# A minibinder against a Propionibacteriales peptidase

The target is a peptidase from Propionibacteriales, possibly a single domain of it. Structures and outcomes here are all computed, so every statement about binding is a prediction rather than a measurement.

Target sequence: MTRHRDRHGRGRRGPMAVPTDPKVPVLRTRRERFDDIALGIVTEIDGRWQSRLGLIEYAVEESPDIPKDWTVEDHIPLGSLERGSGAKPARLVIYRRPIEHRCHTRSEVEAMVLMVVVEQVADLLGIDAEDVDPRYQP

Starting design, 82 residues: MARRRGRRRPVFLFVDVNVEPERRGENVRRTYEELYRLLREEYGLSEEEIEEALARFFRRLGRAIRRSSARTVRVILIFEAR

Modelled complex:
């Protein structure tokens, strides 16, 4: 079956359903704005790699759990990845507070969230981060 | 207390659904059952929350089916979890 109605069918984006309602300006908290940034980035990267990604959860959490043996030499993680097994989805977590503490502008938040997502997708796929997304800059 | 903006956190779950016509009915029913169980057991959502999230998911699935001839479509399930 080769029926194709999408006028943006360049490249294999894959048939992904995303929210299609136009955004309406509303009062938003800092948390809600962060979540919108994360959703946009996750949707884009997931769509690019959908043929190699299975069932996967992307979540935004406030802060990481700090291990009992954490020391000052350990860095606060900006995200985490739990690999899936069997029917359990892989889980990619983005930590909001550590990211926001390092950023002054929306553009900086976008870049850092992109970096976190790309690094973890790269880890999950076993490829270089630059190959996941050419916007990646360490 | 006045700062409660939902103690729940957003989750974006991407799900592949096989939509081949001959097996679509069974595959959709199985997807519903599997996602329902996942949302209840792993994420602790109430029945009302599950039904609302799945209603949006299956509307998205319907649109994806109409816009593509692919045998598998990938649909986002969006919900808040605690």
């Amino acid at each position: 079956m080769t029926r194709h109605r999408d006028r943006h069918g360049r490249g294999r984006r894959g048939p992904m359903a995303v929210p299609t309602d136009p955004k309406v300006p509303v009062l938003r908290t800092r948390r809600e704005r962060f979540d919108d940034i994360a959703l946009g980035i996750v949707t884009e990267i997931d769509g690019r790699w959908q043929s190699r990604l299975g069932l996967i959860e992307y979540a935004v959490e406030e802060s990481p759990d700090i291990p009992k043996d954490w020391t000052v030499e350990d860095h606060i993680p900006l995200g985490s990845l739990e690999r899936g097994s069997g029917a359990k989805p892989a889980r990619l977590v983005i930590y909001r507070r550590p990211i926001e503490h390092r950023c002054h502008t929306r553009s900086e938040v976008e870049a850092m969230v992109l970096m976190v997502v790309v690094e973890q997708v790269a880890d999950l796929l076993g490829i270089d981060a630059e190959d996941v997304d050419p916007r990646y800059q360490p | 207390m006045a700062r409660r903006r939902g103690r729940r956190r957003p989750v974006f779950l991407f799900v592949d659904v096989n939509v081949e016509p001959e097996r679509r009915g069974e595959n959709v029913r199985r997807t519903y059952e599997e996602l329902y169980r996942l949302l209840r057991e792993e994420y602790g959502l109430s029945e009302e929350e599950i039904e609302e999230a799945l209603a949006r998911f299956f509307r998205r699935l319907g649109r994806a089916i109409r816009r593509s001839s692919a045998r598998t479509v990938r649909v986002i399930l969006i919900f808040e979890a605690r």

The binder lays its first strand alongside a target strand, forming backbone hydrogen bonds from P10, F12 and F14 to target V60, Y58 and I56. On one face, binder F12 and F14 reach a target helix. On the other, binder R9, V11, L13 and Y43 gather around target E57. The binder's second strand sets R74 against target D46 and I78 against target L39.

Each trial mutates the current lead, which is initially this design. All mutations are in the binder.

## The paired strand and its surroundings

Problem: In trial 1, what does F14V/R74E do? F14 rests on target V42, T43, D46 and Y58. R74 forms a salt bridge with target D46, lies against Q50 and L53, and hydrogen-bonds to the backbone of L53 and G54.

Solution: The variant ranks far lower, with no reliable placement on the target. Valine may cover too little surface, and glutamate may repel target D46, but the two effects cannot be separated.

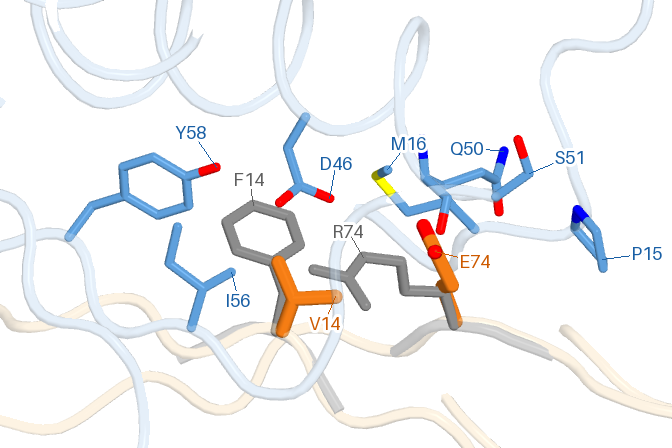
F14V/R74E overlaid on the earlier pose near target D46, Q50 and Y58, with old side chains gray, new ones orange and target residues blue. In every panel, a dashed line is a polar contact in that particular model; the description keeps to bonds found in a majority of the models.

Problem: Trial 2 makes F12L. Can leucine replace a ring that nestles against target A38, L39 and Y58?

Solution: The mutation is predicted to impair binding severely, and the model finds no dependable pose. Leucine is also hydrophobic, so the ring's size and flat shape probably matter.

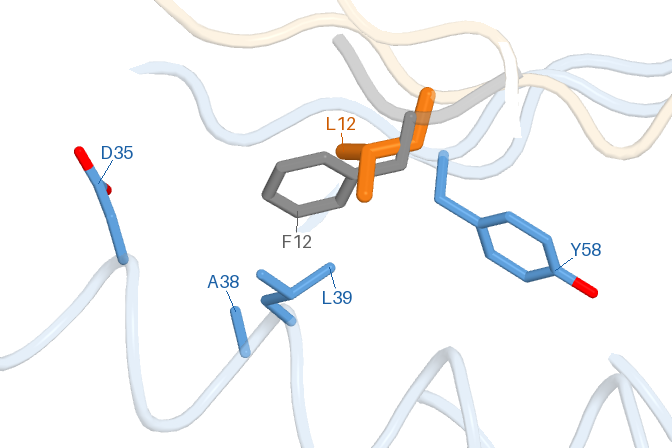
F12L overlaid on the earlier pose beside target A38, L39 and Y58.

Problem: L13 touches target L55, E57 and P89. How does L13Q fare in trial 3?

Solution: It comes out far behind in the prediction, and its position is uncertain. A polar amide likely makes a poor partner for the nonpolar target L55 and P89.

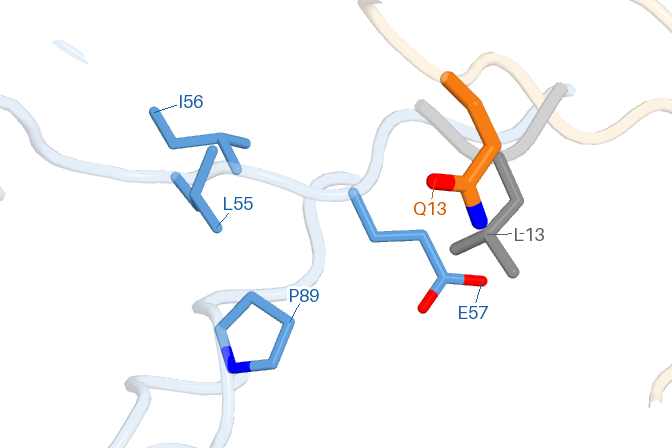
L13Q with target L55, E57 and P89.

Problem: S68 sits in a binder loop and has no consistent target contact. What follows from S68A in trial 4?

Solution: The change is computed to be strongly unfavorable, leaving no trustworthy pose. Interface contacts do not explain this.

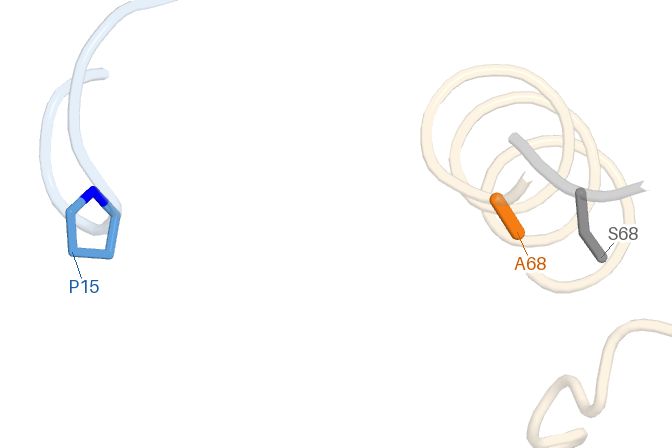
S68A with target P15.

## Along the first strand

Problem: Trial 5 tries P10A. What happens on replacing a proline that leans on target D35 and V60 and shares a backbone hydrogen bond with V60?

Solution: The variant ranks higher and becomes the current lead. A10 keeps the hydrogen bond but gives up the packing, and the binder shifts. F12 now reaches target V60, while binder E80 forms a salt bridge with target R31, though it also nears the like-charged D35. Alanine suits a strand better than proline does and may let the pairing settle.

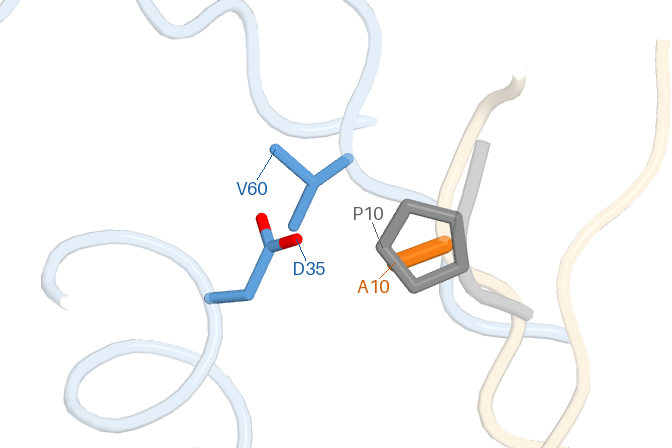
P10A beside target D35 and V60.

Problem: What does F14L do in trial 6, at the ring lying across target V42, T43, D46 and Y58?

Solution: By the model, this design is much less likely to bind, and it has no settled pose. This single mutation shows that position 14 is sensitive in its own right, probably because a smaller aliphatic side chain cannot span the patch.

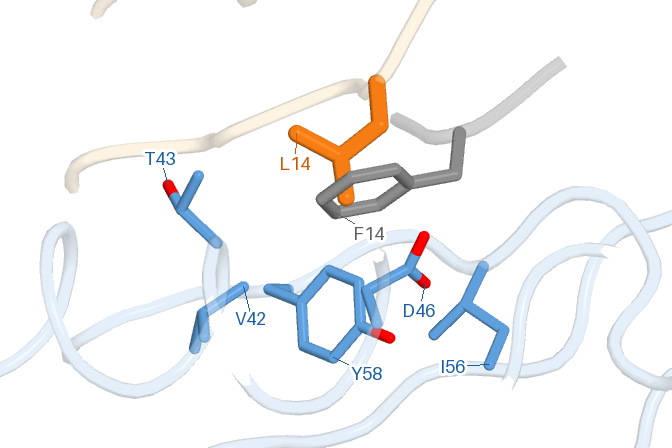
F14L among target V42, T43, D46 and Y58.

Problem: V15 only grazes target L55 in the current lead. How does V15I compare in trial 7?

Solution: It is predicted to improve binding and is carried forward. I15 still just brushes target L55, while binder L13 loses its packing on that residue and F14 loses its backbone bond to target I56. The contacts do not account for the gain.

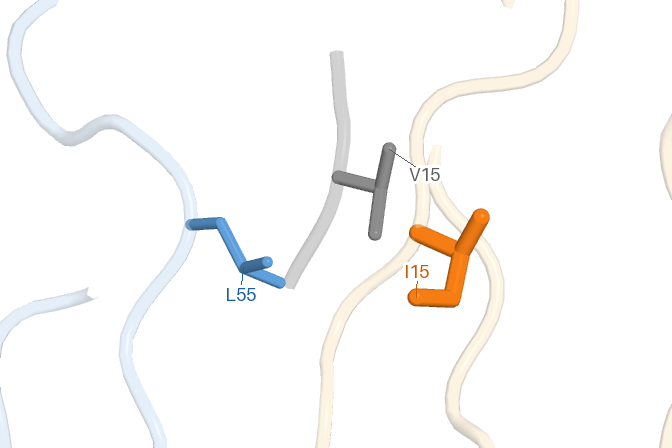
V15I next to target L55.

Problem: A10 contributes only its backbone hydrogen bond to target V60. What comes of A10W in trial 8?

Solution: The variant ranks far lower and cannot be placed with confidence. The bulky indole plausibly crowds this end of the strand pair.

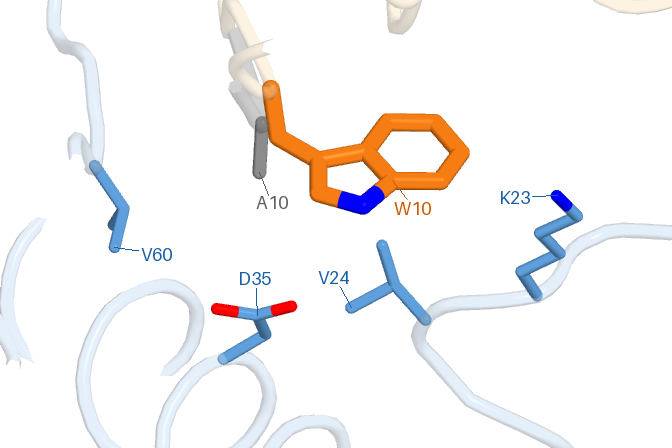
A10W with target K23, V24, D35 and V60.

## The second strand, the helices and the aromatic site

Problem: Trial 9 combines E41R/I76V. E41, on the binder's first helix, makes no lasting target contact, and I76 lightly touches target L39 and T43. What is the result?

Solution: The pair comes out ahead in the prediction and joins the current lead. R41 stays clear of the target, V76 skims target L39, and binder L13 regains its packing on target L55. That restored contact may help, but neither mutation can be credited alone.

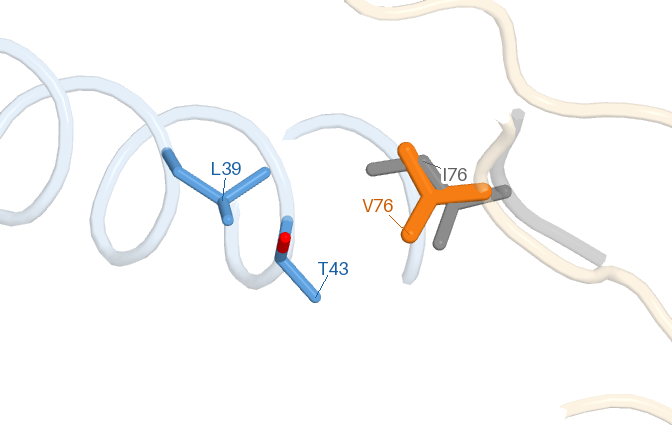
I76V near target L39 and T43.

Problem: F12 now fits against target A38, L39, Y58 and V60. How does F12I perform in trial 10?

Solution: It is computed to be highly unfavorable. I12 keeps the backbone bond to target Y58 and touches L39 and V42, but no longer packs against A38, Y58 or V60. As with leucine, the side chain seems unable to bridge the target's helix and strand as the ring does.

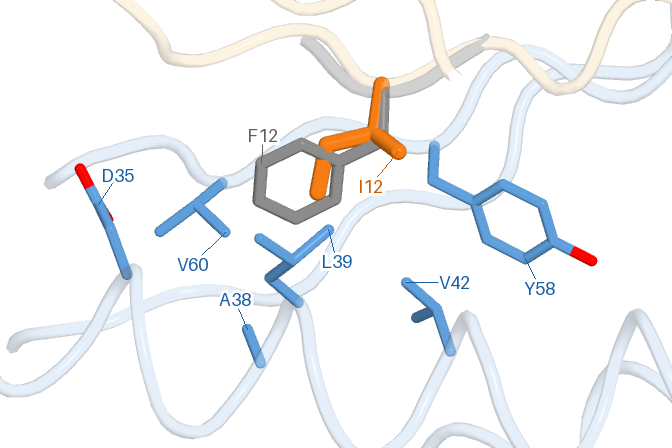
F12I among target A38, L39, V42, Y58 and V60.

Problem: Binder L38 and G62 lie in separate helices, neither in regular contact with the target. What does L38R/G62E change in trial 11?

Solution: The variant ranks about level, and the current lead stays. R38 just reaches target L55 and E62 finds no steady partner, consistent with an almost unchanged interface.

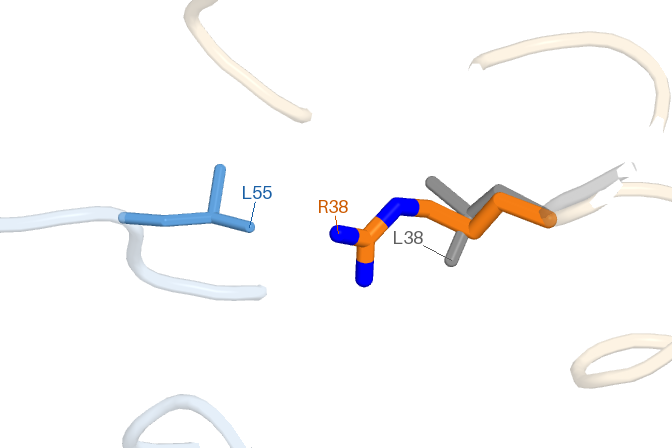
L38R near target L55, with the old binder overlaid on the new pose.

Problem: R74 holds its salt bridge with target D46 and rests on Q50. What is the effect of R74I in trial 12?

Solution: The mutation is predicted to impair binding greatly, with no convincing pose. Isoleucine lacks arginine's charge and reach, and likely leaves target D46 without a partner.

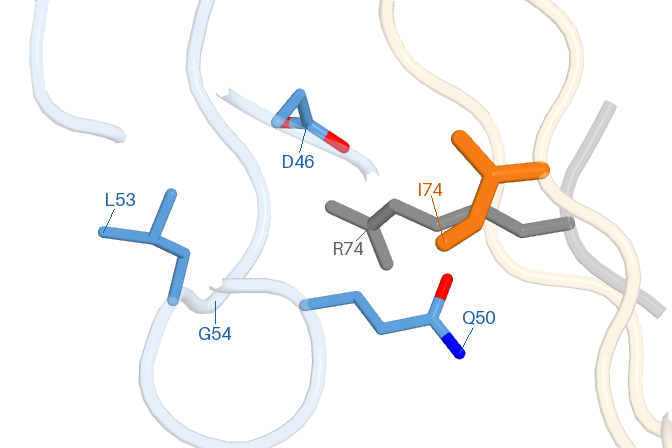
R74I overlaid on the earlier pose near target D46, Q50, L53 and G54.

Problem: Trial 13 makes L38R/E42V/T72V/V73K, two mutations in the first helix and two in the second strand. None of the original residues steadily touches the target. How does the set do?

Solution: It is more likely to bind, by the model, and becomes the current lead. R38 grazes target L55, and the other three form no consistent contact. The benefit may lie in the binder's own fold or surface charge, but the contacts leave it unexplained and no mutation is isolated.

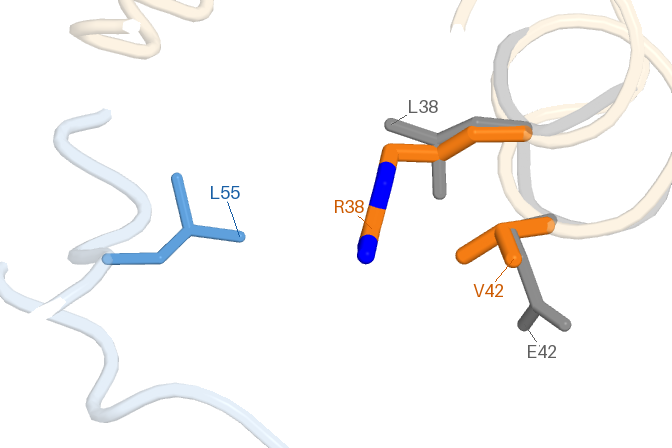
L38R and E42V with target L55.

## Around target Y58 and V60

Problem: What does A10P/F12W/A70S/R74Q do in trial 14? A10 bonds to the backbone of target V60, F12 sits against target A38, L39, Y58 and V60, and R74 engages target D46 and Q50. A70 is in a loop without steady target contact.

Solution: The variant falls far behind in the prediction. The binder shifts, and P10 makes only glancing contacts, without the backbone bond. W12 keeps the ring's partners and adds target D35, Q74 offers target D46 a hydrogen bond in place of a salt bridge, and S70 stays out of contact.

Binder F14 gains contacts with target L39 and Q50, but the salt bridges from binder R9 to target E57 and binder E80 to target R31 disappear, as does I78's packing on target L39. These losses probably outweigh the additions, though no single mutation can be blamed.

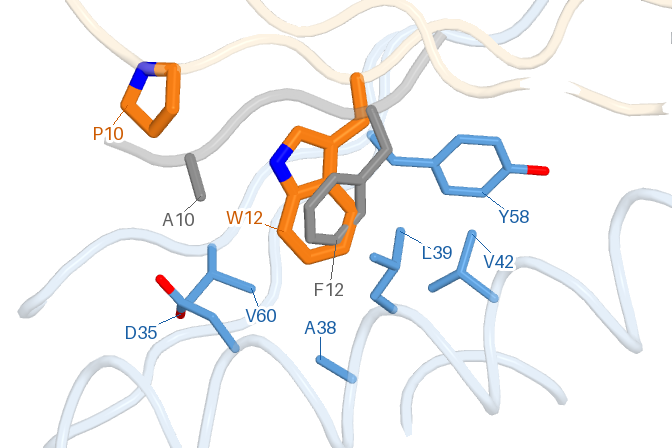
F12W and A10P with target D35, L39, Y58 and V60.

Problem: Trial 15 tests R9Y/F12Y/R38E/R74T. R9 forms salt bridges with target E57 and E61, close to the like-charged R91. F12 contacts target A38, L39, Y58 and V60, R38 brushes target L55, and R74 pairs with target D46. Where does this variant stand?

Solution: It ranks far lower and has no reliable pose. Removing two arginines that face acidic residues is a likely cause, so the result says little about tyrosine at position 12 alone.

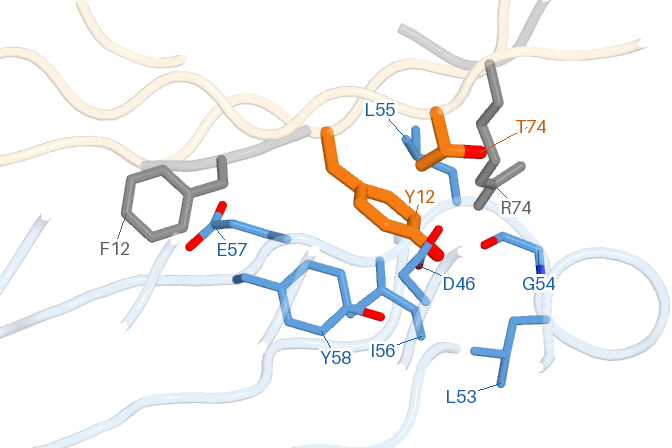
F12Y and R74T overlaid on the earlier pose near target D46, I56 and Y58.

Problem: In trial 16, how does F12V handle the site formed by target A38, L39, Y58 and V60?

Solution: The model makes it much less likely to bind and cannot settle on a placement. Valine is smaller still than leucine or isoleucine and presumably leaves the site underfilled.

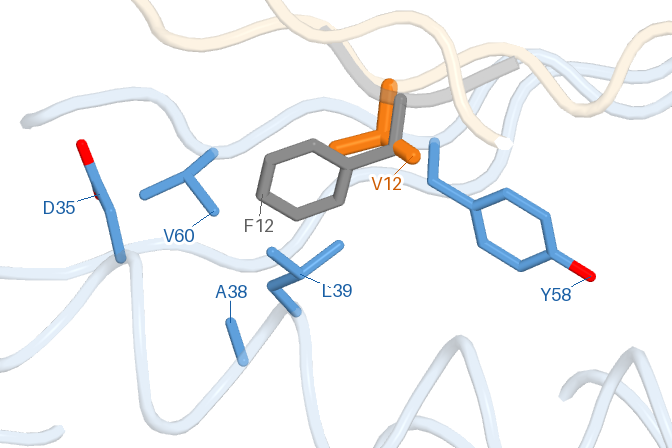
F12V beside target A38, L39, Y58 and V60.

Problem: Trial 17 makes A10G, at the residue whose backbone bonds to target V60. Does the methyl group matter?

Solution: Its removal is computed to be strongly unfavorable. G10 retains the hydrogen bond, so the contacts give no explanation. Glycine's flexibility may loosen the strand.

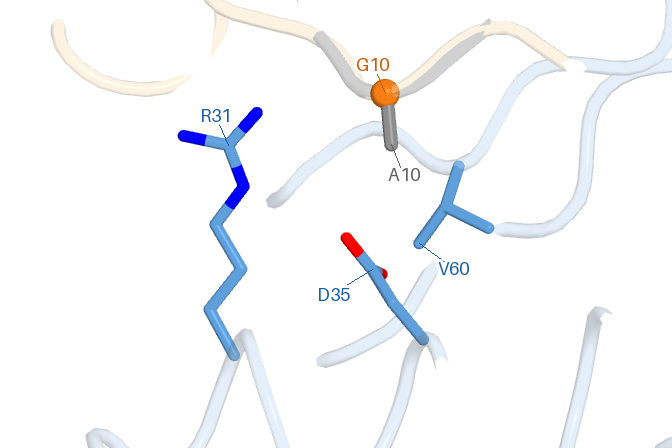
A10G near target R31, D35 and V60, with the old binder overlaid on the new pose.

## What the target wants from a binder

The best design comes from trial 13 and carries P10A/V15I/L38R/E41R/E42V/T72V/V73K/I76V. It ranks far higher than the start, with a confidently predicted interface.

Final design: MARRRGRRRAVFLFIDVNVEPERRGENVRRTYEELYRRLRRVYGLSEEEIEEALARFFRRLGRAIRRSSARVKRVVLIFEAR

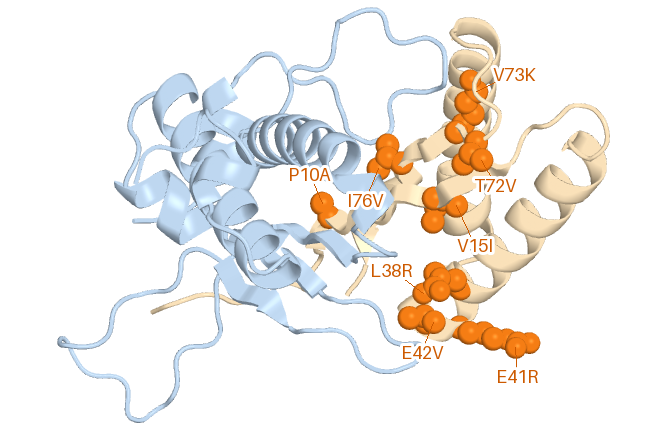
The final complex, with the target pale blue, the binder pale orange and side chains that differ from the start as orange spheres.

The predictions favor a binder strand paired with the target's backbone at Y58 and V60, carrying phenylalanines at positions 12 and 14 that span the target's strand and helix. Position 10 does best as alanine, which is small but less flexible than glycine. Leucine is favored over glutamine at 13, beside target L55, and isoleucine over valine at 15. Binder V76 and I78 add nonpolar cover for target L39.

Around this core, the predictions favor arginine at 74, opposite target D46. The best design also pairs R9 with target E57 and E61, Y43 with target E57, R7 with target D65 and E80 with target R31, though none of these is tested alone.

The changes to avoid, by the model, are aliphatic replacements for either phenylalanine, tryptophan or glycine at 10, a polar amide at 13 and loss of the positive charge at 74. Even alanine at 68, which replaces a serine with no steady target contact, is disfavored.